Client: The target is an antibiotic biosynthesis monooxygenase family protein from a Sphingomonas bacterium.

Target sequence: MSVLCTATWVIRQECADDFVTTLGGMFAETRTHDGFIGIRLLKSETAENEFILLQEWETTQHHQAYVAFRGERGDLDRLAAMTAGPTPIRYWGADPLAAA

Starting nanobody, numbered sequentially: QVQLQESGGGLVQPGGSLRLSCAASGSILYIKSMGWYRQAPGKQREQVATIIGKDKTDYADSVKGRFTISRDNAKNTVYLQMNSLKPEDTAVYYCNALFYNLDGDRLESWGQGTQVTVSS

Consultant: The structures and binding effects here are plausible, but all are computed rather than measured.

Client: The first step is Asp103Glu, in the nanobody's CDR3. The aspartate has a backbone hydrogen bond with target Thr87 and a salt bridge with target Arg90.

Consultant: This is predicted to bind better and becomes the baseline. Glutamate keeps both interactions, and its extra length probably helps by reaching target Pro88.

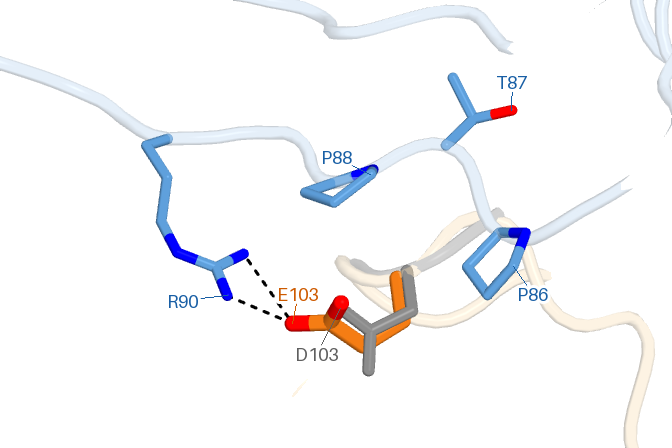
Asp103Glu, old side chain gray and new orange, with target Thr87, Pro88 and Arg90 in blue. Each close-up shows one of several predicted models, with close polar atoms joined by dashes; some don't hold up in repeat predictions, and the text doesn't count them.

Client: What about Gly53Ser in CDR2? The glycine only grazes target Glu72.

Consultant: It is predicted to weaken binding greatly, and no reliable binding arrangement emerges. The loop may need glycine's small size or backbone freedom.

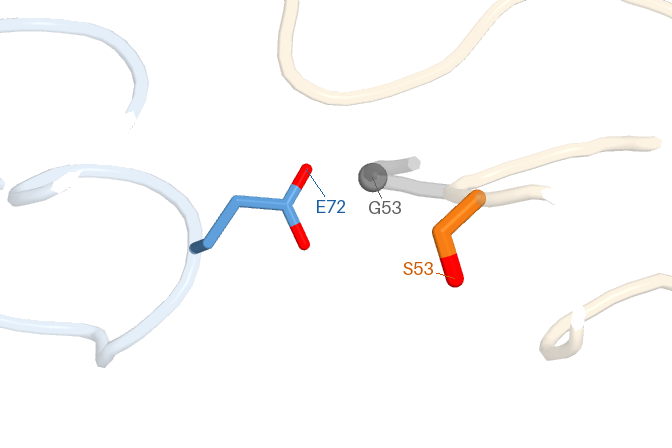
Gly53Ser, overlaid on the baseline's pose, near target Glu72.

Client: Next come Lys54Ser and Glu103Val. Lys54 has a backbone hydrogen bond to target Glu72, while Glu103 contacts target Thr87, Pro88 and Arg90.

Consultant: The pair is predicted to be very damaging. Its placement is uncertain, so the contacts offer no explanation, and neither mutation can be singled out.

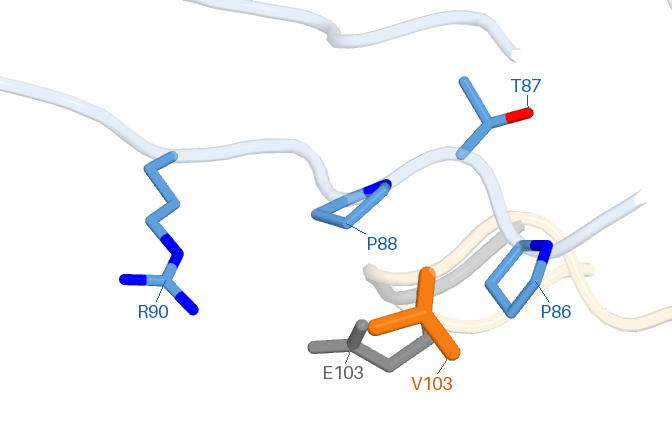
Glu103Val with target Thr87, Pro88 and Arg90.

Client: And Asp105Leu? This CDR3 aspartate has no lasting contact with the target.

Consultant: Leucine is predicted to strengthen binding and joins the baseline. It rests against target Pro86, apparently replacing an idle charge with a useful nonpolar contact.

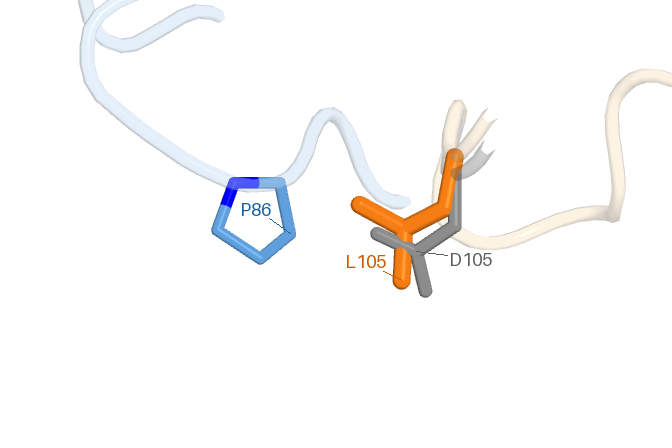
Asp105Leu beside target Pro86.

Client: How does Gly53Asn fare, at the glycine skimming target Glu72?

Consultant: It is predicted to bind worse, although asparagine now lies against Glu72. Glycine's flexibility may matter more than that contact, but why the smaller serine fares worse still is unclear.

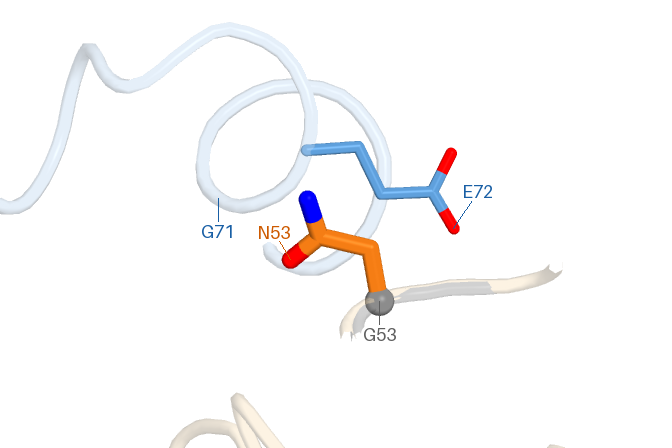
Gly53Asn with target Gly71 and Glu72.

Client: Now Tyr100Gly with Gly104Gln, both in CDR3. Tyr100 leans on target Leu76 and Ala80 and hydrogen-bonds to Asp77; Gly104 has a backbone hydrogen bond with target Thr87.

Consultant: Together they are predicted to bind far worse. Gly100 makes no stable contact, Gln104 meets target Pro86 instead, and other contacts rearrange. Removing the ring from the target's helix is a plausible cause, though not isolated here.

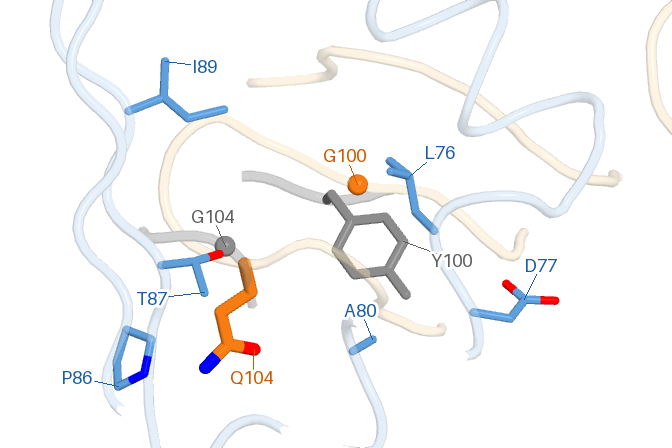
Tyr100Gly and Gly104Gln with target Leu76, Asp77, Ala80, Pro86 and Thr87.

Client: What of Tyr30Ile with Gly53Lys? Tyr30, in CDR1, covers target Ala68, Gly71 and Leu76 and hydrogen-bonds to Glu72's backbone, which residue Gly53 scarcely reaches.

Consultant: These are predicted to weaken binding sharply, leaving no dependable model of the complex. Losing the glycine could suffice, so this says little about isoleucine.

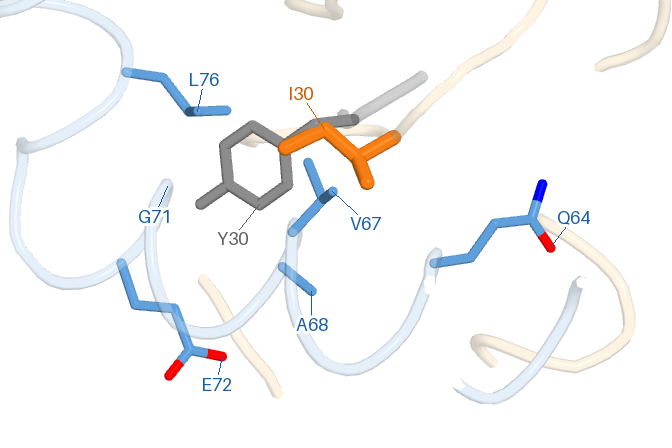
Tyr30Ile with target Ala68, Gly71, Glu72 and Leu76.

Client: Suppose that tyrosine changes by Tyr30Trp, alongside Asn101Val, where the CDR3 asparagine just brushes target Ile89?

Consultant: The combination is predicted to be highly damaging. Tryptophan covers the same patch without the hydrogen bond to target Glu72, and valine makes no steady contact. The nanobody also loses its hold on target Ala80 through Tyr100 and on Thr87 through Glu103. Either mutation might unsettle CDR3.

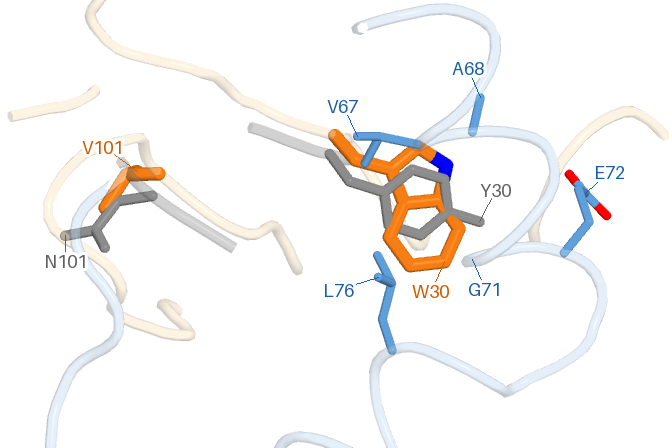
Tyr30Trp and Asn101Val with target Ala68, Gly71, Glu72 and Leu76.

Client: What does Tyr100Leu do alone, replacing the ring that contacts target Leu76, Asp77 and Ala80?

Consultant: It is predicted to bind much worse. Leucine finds no lasting contact, and Glu103 lets go of target Thr87 and Pro88. The tyrosine seems to steady the rest of its loop.

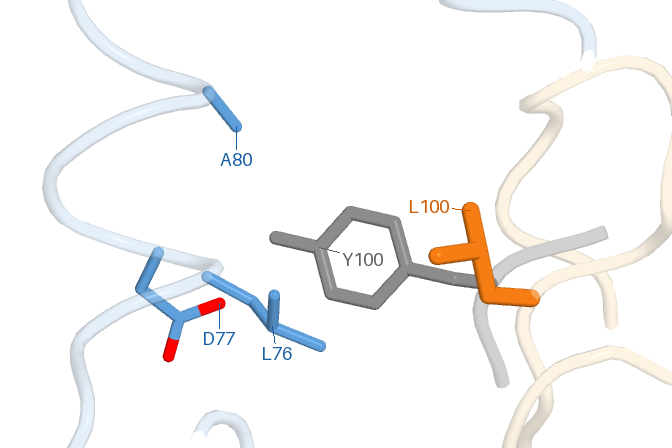
Tyr100Leu with target Leu76, Asp77 and Ala80.

Client: And Tyr100Ile, against those same target residues?

Consultant: That too is predicted to weaken binding substantially. Isoleucine touches only target Leu76 and cannot hydrogen-bond to Asp77, suggesting that hydrophobicity alone is insufficient.

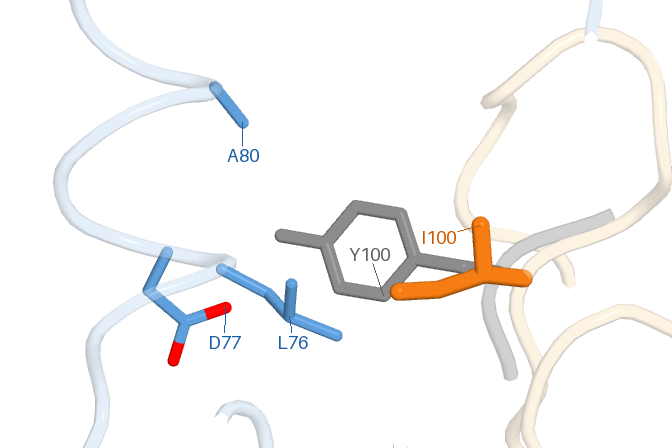
Tyr100Ile with target Leu76, Asp77 and Ala80.

Client: The next step pairs Glu103Ser with Gly104Leu. Both old residues form backbone hydrogen bonds with target Thr87, and Glu103 also contacts Pro88 and Arg90.

Consultant: The pair is predicted to be advantageous, and both enter the baseline. Ser103 keeps the backbone bond but gives up the other contacts, while Leu104 nestles against target Trp9, Ala80 and Thr87. Burying leucine may outweigh the lost salt bridge, although the mutations are not separated.

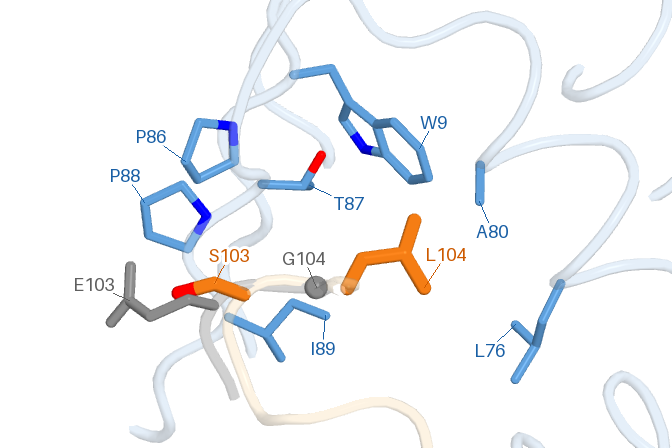
Glu103Ser and Gly104Leu with target Trp9, Ala80, Thr87 and Pro88.

Client: Then Leu102Val with Leu104Gln? Leu102 sits against target Ile89 and shares a backbone hydrogen bond with it; Leu104 occupies the target's Trp9 patch.

Consultant: This variant is predicted to bind considerably worse. Valine keeps only the backbone bond, and glutamine hardly reaches target Thr87. Shortening one side chain and making the other polar probably both reduce nonpolar burial.

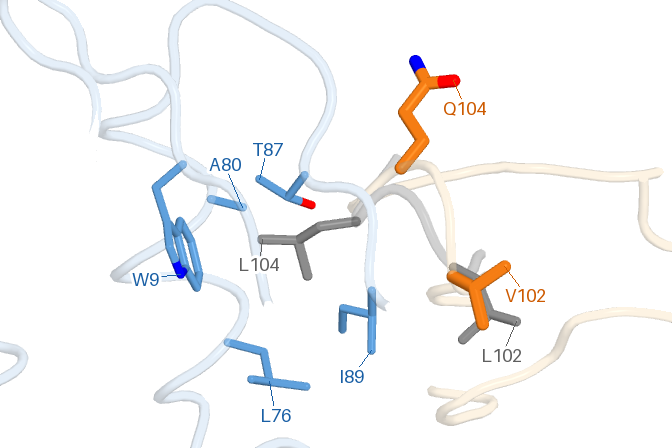
Leu102Val and Leu104Gln with target Trp9, Ala80, Thr87 and Ile89.

Client: How about Leu29Tyr and Tyr100Trp? Leu29, in CDR1, touches target Val67 and Ile89, while Tyr100 lies along target Leu76, Asp77 and Ala80.

Consultant: They are predicted to weaken binding. Both keep those neighbors, and Tyr29 adds target His63, but Trp100 lacks the hydrogen bond to Asp77. The salt bridge from nanobody Lys32 to target Asp77 also goes, as does Leu105's contact with target Pro86. The bulkier rings may shift the fit.

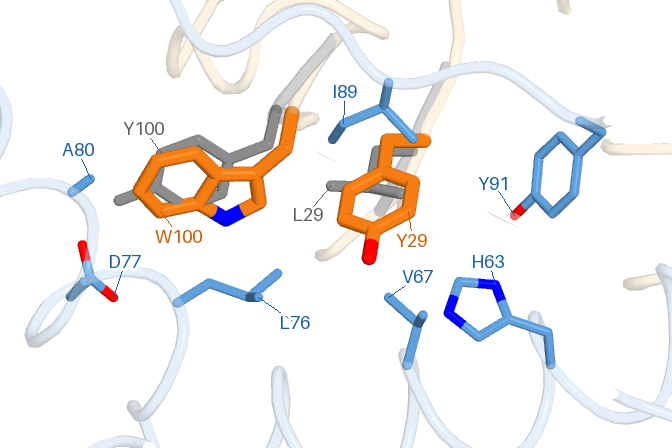
Leu29Tyr and Tyr100Trp with target His63, Val67, Leu76, Asp77, Ala80 and Ile89.

Client: What about Tyr100Lys with Leu102Lys, replacing the ring beside target Asp77 and the leucine on target Ile89?

Consultant: These are predicted to be severely damaging, with no trustworthy placement. Despite the nearby aspartate, charged side chains probably suit these largely nonpolar surfaces poorly.

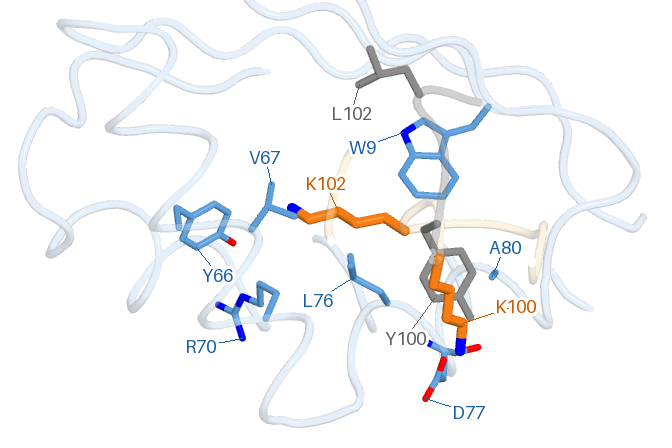
Tyr100Lys and Leu102Lys, overlaid on the baseline's pose, with target Trp9, Val67, Leu76, Asp77 and Ala80.

Client: And Lys54His, at the CDR2 residue with a backbone hydrogen bond to target Glu72?

Consultant: Histidine is predicted to be tolerated, with essentially no change, so the baseline keeps lysine. The bond persists, presumably because it does not depend on lysine's side chain.

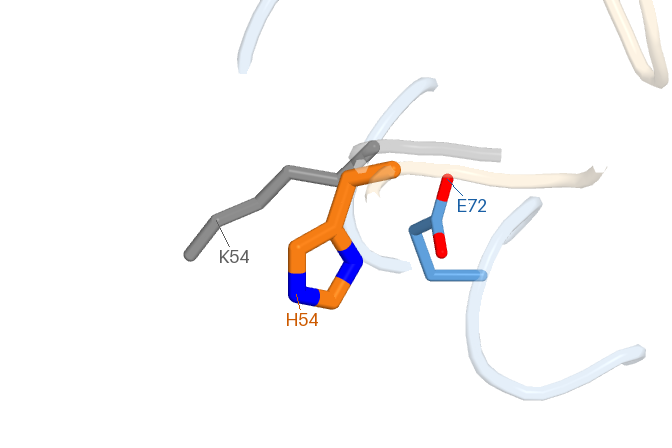
Lys54His beside target Glu72.

Client: What happens with Ser103Arg? The serine has only its backbone bond with target Thr87.

Consultant: It is predicted to bind about equally well, and serine stays. Arginine preserves the bond and adds contact with target Pro86, to no evident benefit. The backbone appears to do most of the work here.

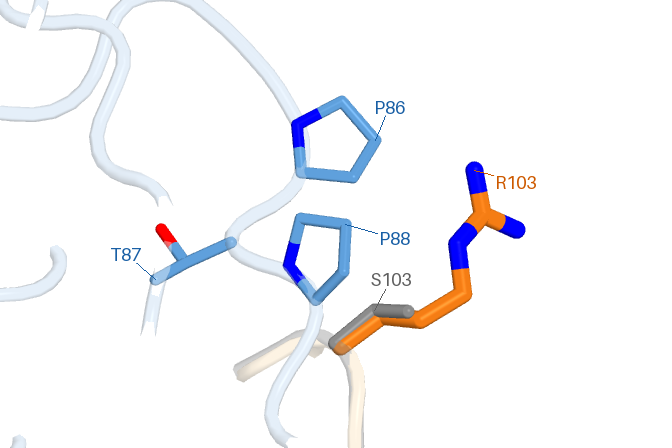
Ser103Arg with target Pro86, Thr87 and Pro88.

Client: What does Tyr100Leu do in this baseline, where the tyrosine still spans target Leu76, Asp77 and Ala80?

Consultant: Again it is predicted to bind far worse and is not kept. Leucine reaches only target Leu76, so the remodeled loop apparently still needs tyrosine's broad ring and hydroxyl.

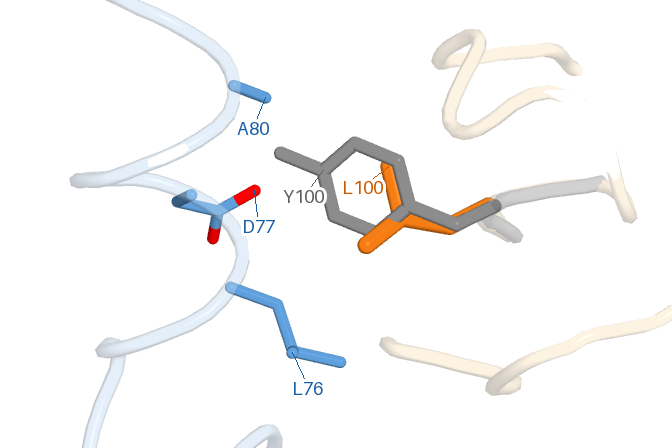
Tyr100Leu in the later baseline, with target Leu76, Asp77 and Ala80.

Client: Which design comes out best overall?

Consultant: The one carrying Asp103Ser, Gly104Leu and Asp105Leu. It is predicted to bind far better than the start, with a confidently modeled interface.

Final sequence: QVQLQESGGGLVQPGGSLRLSCAASGSILYIKSMGWYRQAPGKQREQVATIIGKDKTDYADSVKGRFTISRDNAKNTVYLQMNSLKPEDTAVYYCNALFYNLSLLRLESWGQGTQVTVSS

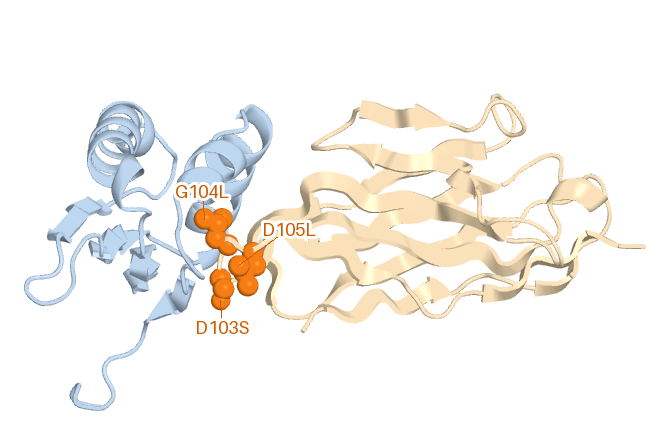
The final complex, target pale blue and nanobody pale orange, with side chains that differ from the start as orange spheres.

Client: So what does this target want from a binder?

Consultant: The predictions favor tyrosine at nanobody position 100, covering target Leu76 and Ala80 and hydrogen-bonding to Asp77, which also pairs with nanobody Lys32. In CDR1, they retain Leu29 against target Val67 and Ile89, and Tyr30 across target Ala68, Gly71 and Leu76, though neither is changed alone.

In CDR3, they favor leucines at 102, 104 and 105, facing target Ile89, the Trp9 patch and Pro86 respectively, with only 105 tested singly. Backbone hydrogen bonds from 102 and 103 hold target Ile89 and Thr87. Position 103 accepts serine or arginine, and 54 accepts lysine or histidine.

The predictions argue against replacing Gly53 or Tyr100 and, less directly, against bulkier CDR1 residues or shorter or polar side chains at 102 and 104.